An exposed phenylalanine sits on the sheet where a 70-residue minibinder meets its target, a DUF4251 domain-containing protein from Flavobacteriales. Binding has not been measured; all structures and outcomes here are computed predictions.

Target sequence: MKKSKMLILFLLCFTVSIGFSQEKTRRQIKAEQKIQKQKEVEKLIDSREFQFVARNSNSQSFRMIDLTLNPNFVKFKPDFIKSDMPFFGRGYSGLGYTSDTGLKFEGKPEKYNTKLSNKEYQIKVSVKGQNDFFDLTLLVSFDGSGILTINSNNRAPITYFGEIMPIKEDKKE

Starting binder: EYYHRYREFKFNKGGIKFQVLIFYDDDDDDDDVRLVVNYFRDGKLDNYSVTIPKEEVEEAIEERIKKILQ

Predicted complex (target, then binder):
């Protein structure tokens, strides 16, 4: 074989090894990235300082609404929880609309409980608003994706799909 | 990511309204999907979610619905 054919065979063996190694390395990198992401999510949850931002809402009638162009948040801090979420659903008899278009409330967290079960973080907390009482259940997967359900006495329950992330730092409102 | 494309199934079983959502990521060749089972029972909305391989989805749905109906 000429010298170039020997070099080509060596390069082919090298490229096959790289390709095979690359496939296994991708699985290892993905596994490491999942573990690292889980650690980041756990730190956020343990800090009790994070925000939830929804991409979709889901009404009691299971009607999905895209929120990509609708700024929204629920901010969780040890001293208070603040919500500015769009609401889609029925207000119940006797509800004076204290918020004209959404679930806008702020208050001290009560009965804040976090538990890890079945590879999912569950956060339950209650917040007293002006004329209502809100029970929040937030389910957070290891990748930071979240499902937030808000139950209250004065509105149909609603679910939001989104993710948790650090609160954007600012210099006090 | 997972929330821009999904399949949805809605049905009633055992007096409970169910919504099953399967979220996909179009830009990822990963076989994992996020399965969400929403159900409305006794005036309350409740949820189950898991991230699993695509091939496990049907069994996971059946198992979870069975547990909810128990």
């Amino acid at each position: 074989m000429k010298k170039s054919k020997m070099l080509i065979l060596f390069l082919l063996c090298f490229t096959v090894s790289i390709g095979f190694s690359q496939e296994k390395t991708r699985r290892q990198i993905k596994a490491e990235q999942k573990i690292q992401k889980q650690k980041e999510v756990e730190k956020l949850i343990d800090s009790r300082e994070f925000q939830f931002v929804a991409r979709n809402s889901n009404s009691q009638s299971f009607r999905m609404i895209d929120l990509t162009l609708n700024p929204n948040f629920v901010k969780f801090k040890p001293d208070f929880i603040k919500s500015d979420m769009p609401f889609f659903g029925r207000g119940y008899s006797g509800l004076g609309y204290t918020s004209d278009t959404g679930l806008k409330f702020e208050g001290k967290p009560e009965k804040y409980n976090t538990k890890l079960s079945n590879k999912e973080y569950q956060i339950k907390v209650s917040v007293k608003g002006q004329n209502d009482f809100f029970d929040l259940t937030l389910l957070v997967s290891f990748d930071g994706s979240g499902i937030l359900t808000i139950n209250s006495n004065n509105r149909a329950p609603i679910t939001y799909f989104g993710e948790i992330m650090p609160i954007k730092e600012d210099k006090k409102e | 990511e997972y929330y821009h494309r999904y399949r949805e199934f809605k049905f009633n079983k055992g007096g409970i309204k169910f919504q099953v959502l399967i979220f996909y990521d179009d830009d990822d060749d990963d076989d994992d999907v996020r399965l969400v089972v929403n159900y409305f029972r006794d005036g309350k909305l409740d949820n189950y979610s898991v991230t699993i391989p695509k091939e496990e989805v049907e069994e996971a749905i059946e198992e979870r619905i069975k547990k909810i109906l128990q």

Each variant changes the parent, the best binder so far.

## Variant 1

Q: Binder Gln19, on strand 2, hydrogen-bonds to target Asn58 and the backbone of Phe62, which it also packs against. Is p.Gln19Asn worth keeping?

A: Not especially; predicted binding barely changes, and the parent stays. The shorter amide loses only the backbone bond, which seems dispensable.

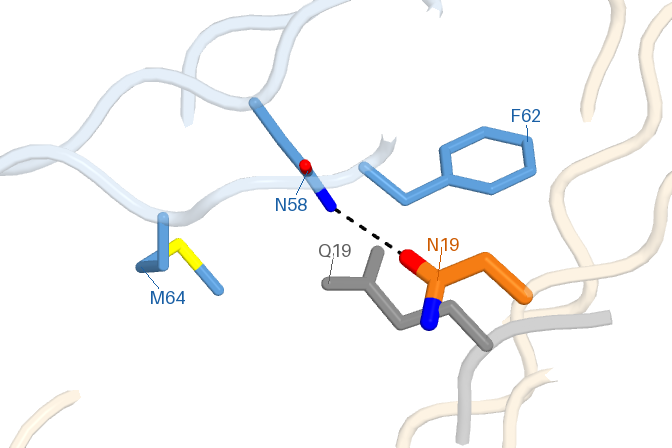
p.Gln19Asn (old side chain gray, new orange) with target Asn58, Phe62 and Met64 (blue). These views use one predicted model apiece and draw its polar contacts as dashes; the text counts only contacts that most of the models share.

## Variant 2

Q: Binder Lys44, on strand 4, grazes target Asn151. Is p.Lys44Arg neutral for binding?

A: No, it is predicted to help, and is kept. Arginine packs against target Asn151 and forms a salt bridge with Asp135, probably thanks to its longer reach.

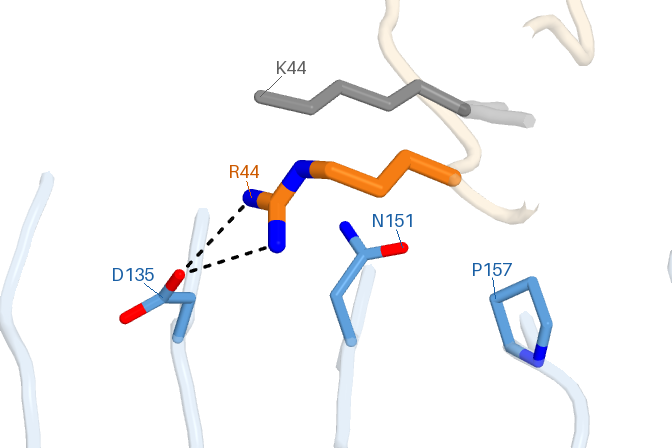
p.Lys44Arg with target Asp135, Asn151 and Pro157.

## Variant 3

Q: Binder loop residue Asp30 pairs with target Lys34. Binder Arg34, on strand 3, pairs with target Glu120 and bonds to the Leu139 and Ser145 backbones. Do p.Asp30Tyr and p.Arg34Tyr together make the binder less sticky?

A: Yes, far less, by prediction. No reliable pose emerges. Losing both salt bridges may be responsible, but neither change is tested alone.

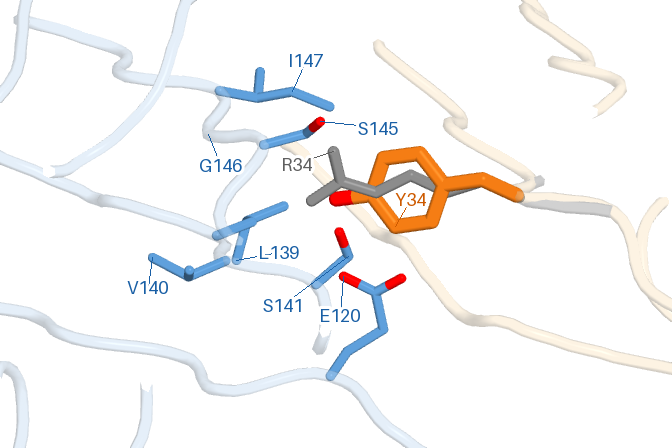
p.Arg34Tyr laid onto the parent's pose, with target Glu120, Leu139, Ser145 and Ile147.

## Variant 4

Q: Binder loop residue Tyr3 brushes target Asn56, and binder Ser49, on strand 4, hydrogen-bonds to target Glu120. Is p.Tyr3Trp with p.Ser49Glu worth adopting?

A: No, predicted binding falls sharply. The binder cannot be placed confidently. Glutamate might repel target Glu120, though the tryptophan could also contribute.

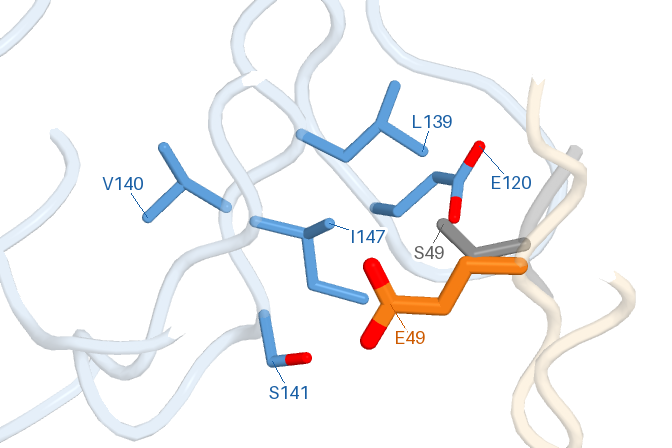
p.Ser49Glu with target Glu120, Leu139 and Ile147.

## Variant 5

Q: Binder Lys10, on strand 1, just reaches target Phe62. Is p.Lys10Trp a neutral change?

A: No, it is detrimental to modelled binding. Tryptophan and binder Lys17 settle against target Phe62 while binder Asn38 loses it, perhaps an unfavorable trade.

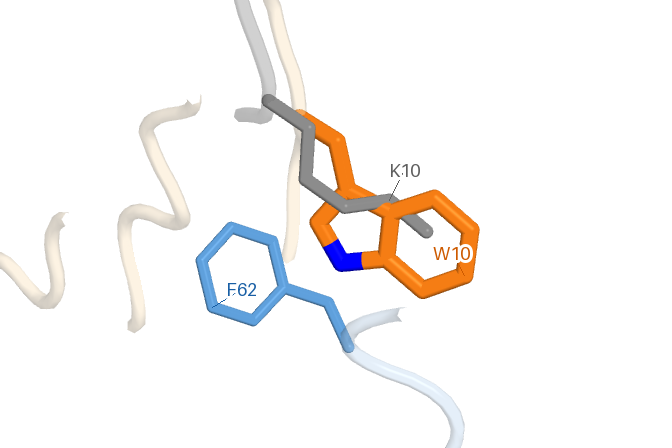
p.Lys10Trp with target Phe62.

## Variant 6

Q: On binder strand 4, Ser49 bonds to target Glu120 and its neighbor Val50 rests on target Asn118. Do p.Ser49Lys and p.Val50His together loosen the binder's hold?

A: Yes, the predicted hold is much weaker. The pose becomes uncertain, although lysine complements glutamate's charge. Its size may matter, but the histidine's effect cannot be separated.

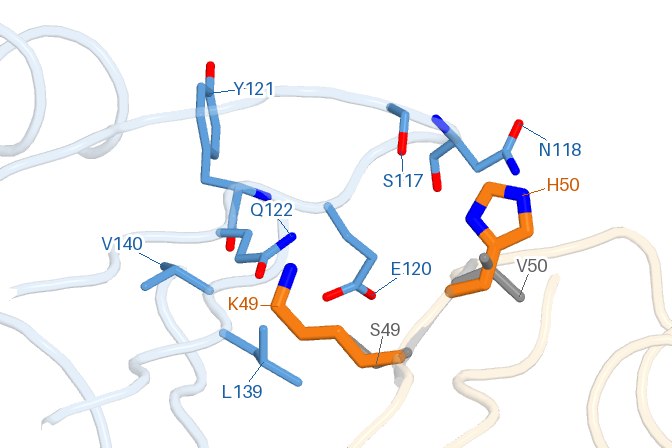
p.Ser49Lys and p.Val50His laid onto the parent's pose, with target Asn118, Glu120 and Leu139.

## Variant 7

Q: Binder Ser49 both touches and hydrogen-bonds to target Glu120. Would p.Ser49Thr be worth keeping?

A: No, computed binding declines steeply. Threonine keeps the contact without the bond. Its extra methyl group probably crowds a tight space.

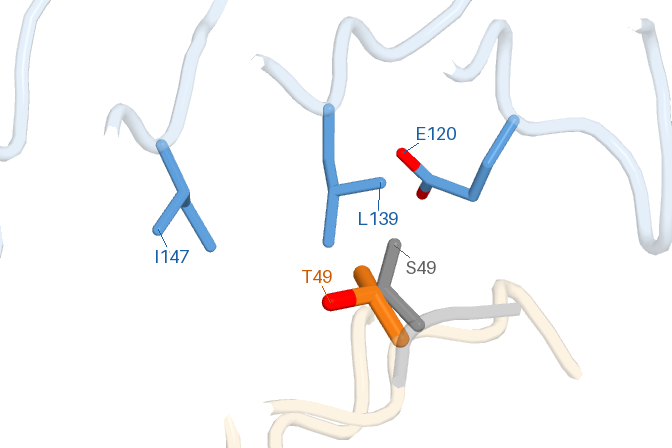
p.Ser49Thr with target Glu120, Leu139 and Ile147.

## Variant 8

Q: Binder Arg44 pairs with target Asp135 and lies against Asn151. Is p.Arg44Val neutral?

A: No, it weakens predicted binding. Short, uncharged valine scarcely reaches target Asn151 and cannot form the salt bridge, a likely cause. Other salt bridges also rearrange.

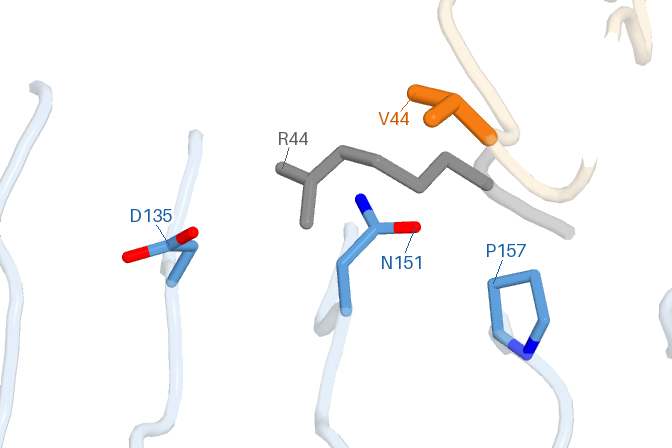
p.Arg44Val with target Asp135, Asn151 and Pro157.

## Variant 9

Q: Binder Gln19 bonds to target Asn58 and leans on Phe62. With p.Gln19Glu, is the binder less sticky?

A: Yes, it is predicted to be. Glutamate loses both interactions and only grazes target Asn58. A charged group unable to donate hydrogen bonds seems a poor substitute for the amide.

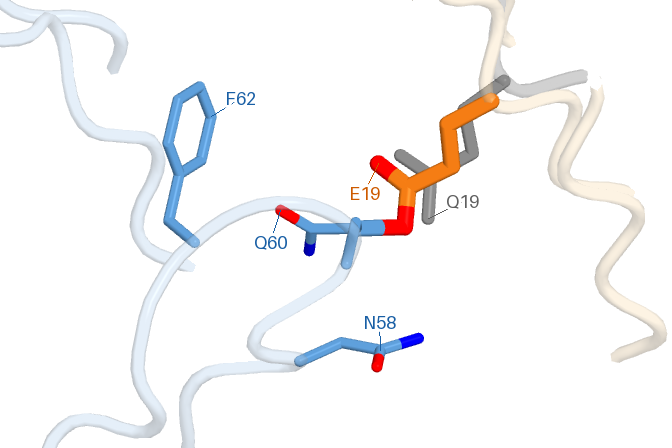
p.Gln19Glu with target Asn58, Gln60 and Phe62.

## Variant 10

Q: Binder Ser49 has its hydrogen bond to target Glu120. Is p.Ser49Ala worth adopting?

A: Yes, predicted binding improves, and this becomes the parent. Alanine gives up the bond but nestles against target Glu120 and Leu139. Given threonine's result, small size seems to matter more than a hydroxyl.

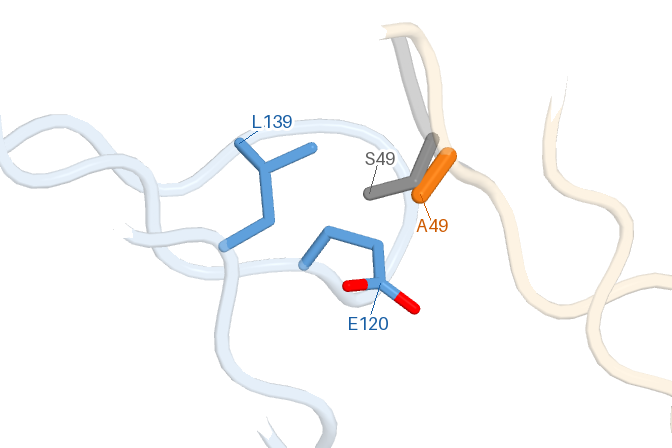
p.Ser49Ala with target Glu120 and Leu139.

## Variant 11

Q: Binder Leu21, on strand 2, sits against target Phe161. Is p.Leu21Val neutral for binding?

A: No, it is predicted to be very harmful. Valine makes no lasting target contact, apparently being too short to reach the ring. Binder Asp32 and Thr51 also lose contacts.

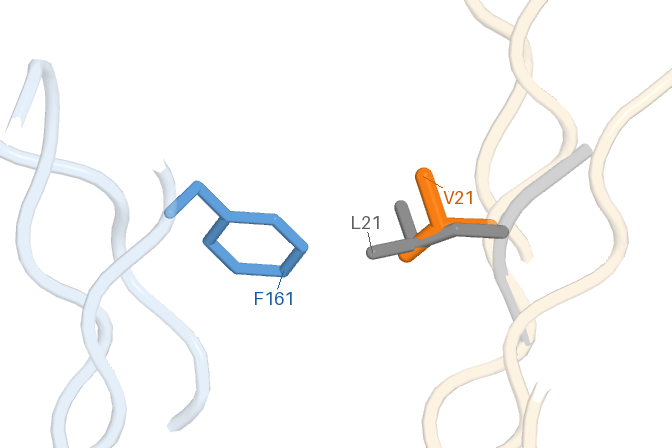
p.Leu21Val with target Phe161.

## Variant 12

Q: Binder Asp32, on strand 3, forms a salt bridge with target Lys119. Does p.Asp32Glu reduce stickiness?

A: No, modelled binding is about equal, and the parent stays. The bridge persists, suggesting that flexible lysine accommodates either length.

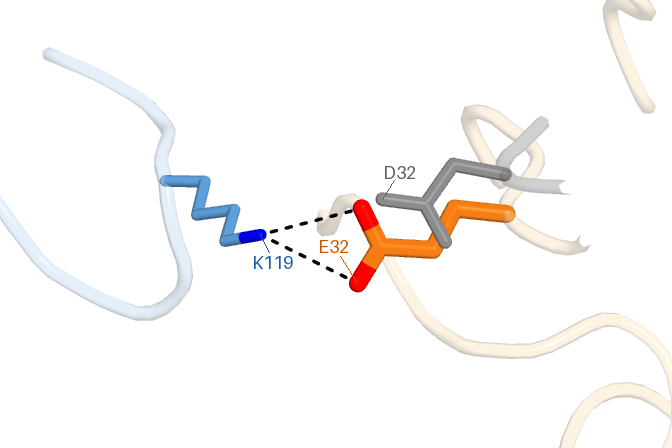
p.Asp32Glu with target Lys119.

## Variant 13

Q: Binder Val50 rests on Asn118, in a target loop. Is p.Val50Tyr worth keeping?

A: Yes, computed binding improves, and the change is carried forward. Tyrosine touches the same residue, while binder Asp30 loses its salt bridge. The contacts do not explain the gain.

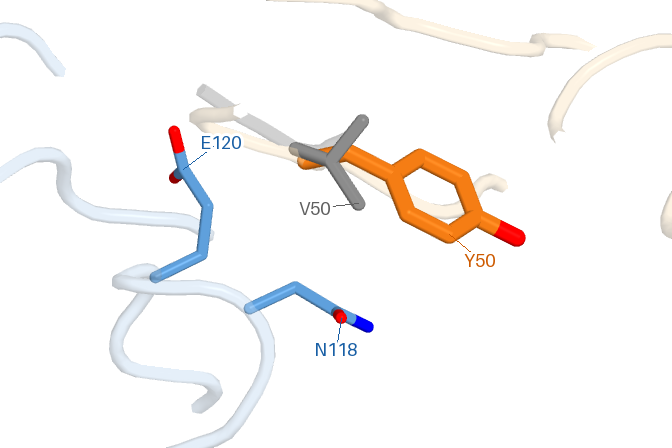
p.Val50Tyr with target Asn118 and Glu120.

## Variant 14

Q: Binder Gln19 contacts both target Asn58 and Phe62. Is p.Gln19Arg neutral for binding?

A: No, predicted binding suffers greatly. Arginine still bonds to target Asn58, but it and binder Asn38 lose target Phe62. Like glutamate's result, this suggests that a neutral amide fits best.

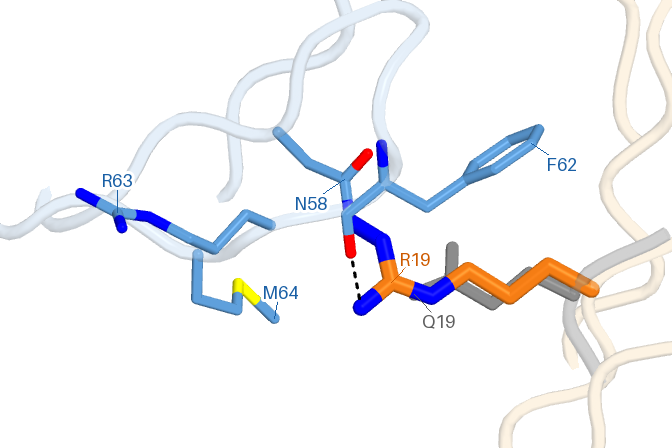
p.Gln19Arg with target Asn58, Phe62, Arg63 and Met64.

## Variant 15

Q: Binder Tyr39, on strand 3, lightly touches target Phe62. With p.Tyr39Arg, is the binder less sticky?

A: Yes, much less in the prediction. Arginine finds no stable target partner, and binder Leu45's packing shifts. The contacts explain little; tyrosine may support the binder's own fold.

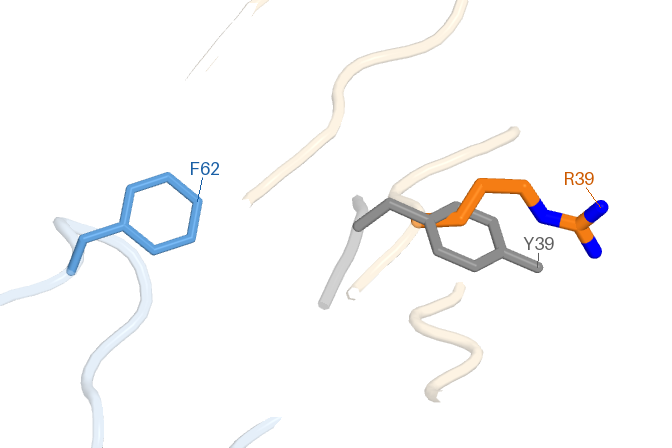
p.Tyr39Arg with target Phe62.

## Variant 16

Q: Binder Leu45, on strand 4, lies among target Gln60, Phe62, Pro157 and Ile158. Is p.Leu45Tyr worth adopting?

A: No, predicted binding drops sharply. Tyrosine keeps those contacts and even adds hydrogen bonds to the target Ser59 and Gln60 backbones. The cause is unclear, though binder Asn38 loses target Phe62, possibly through crowding.

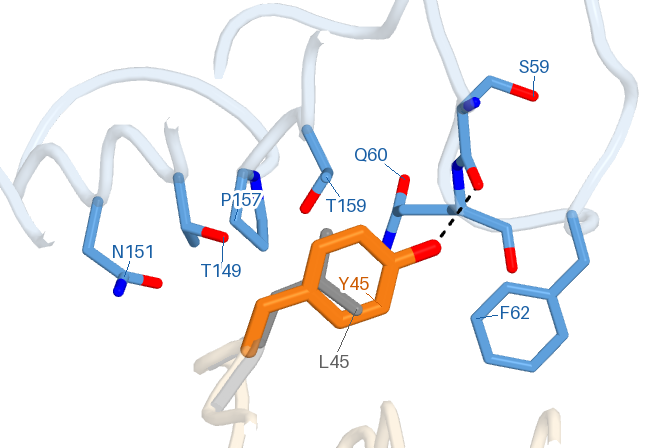
p.Leu45Tyr with target Ser59, Gln60, Phe62 and Pro157.

## Variant 17

Q: Binder Lys17, on strand 2, skims target Gln60 and Phe62; binder Val36, on strand 3, meets target Ile147. Is p.Lys17Arg with p.Val36Phe neutral?

A: No, the pair benefits predicted binding and is kept. Arginine bonds to the target Gln60 backbone, and phenylalanine spans the target's hydrophobic Leu139, Ile147 and Phe161. Either or both could account for the gain.

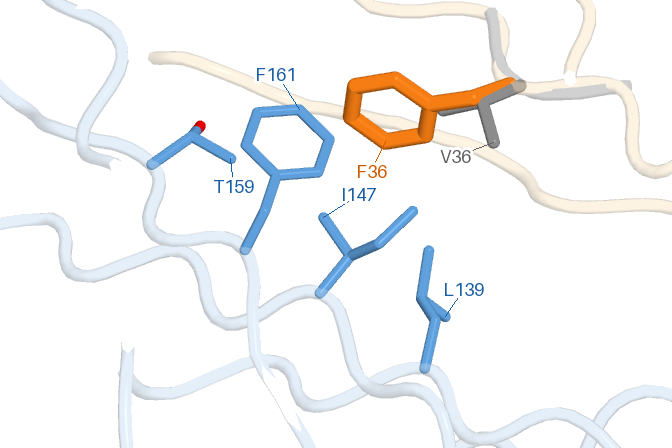
p.Val36Phe with target Leu139, Ile147 and Phe161.

## What this target wants

The best design is variant 17, carrying p.Lys17Arg, p.Val36Phe, p.Lys44Arg, p.Ser49Ala and p.Val50Tyr. It is predicted to bind far better than the start, with a confidently modelled interface.

Final binder: EYYHRYREFKFNKGGIRFQVLIFYDDDDDDDDVRLFVNYFRDGRLDNYAYTIPKEEVEEAIEERIKKILQ

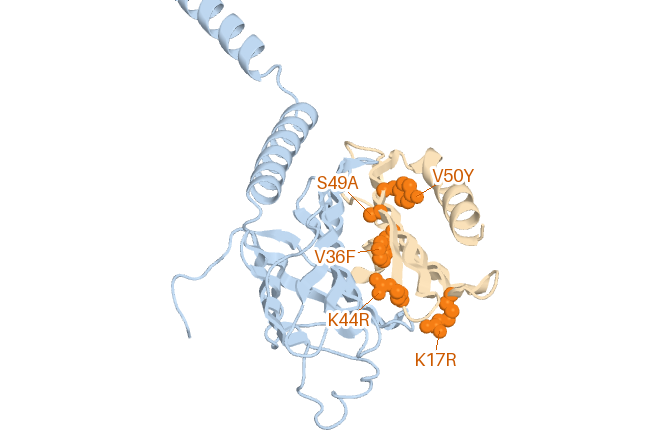
The final complex, with the target pale blue, the binder pale orange and changed side chains as orange spheres.

The predictions favor hydrophobic cover on the target's sheet. Binder Leu21, Phe23 and Phe36 gather at target Phe161, while binder Leu45 and a neutral amide at position 19 meet target Phe62. Around this core, binder Arg44, Arg34 and an acid at 32 pair with target Asp135, Glu120 and Lys119, respectively, and binder Arg17 bonds to the target's backbone.

They also favor tiny alanine at binder position 49 and tyrosines at 39 and 50. They disfavor charge at 19, shorter side chains at 21 or 44, branching at 49, and bulky aromatics at 10 or 45, even when those add contacts.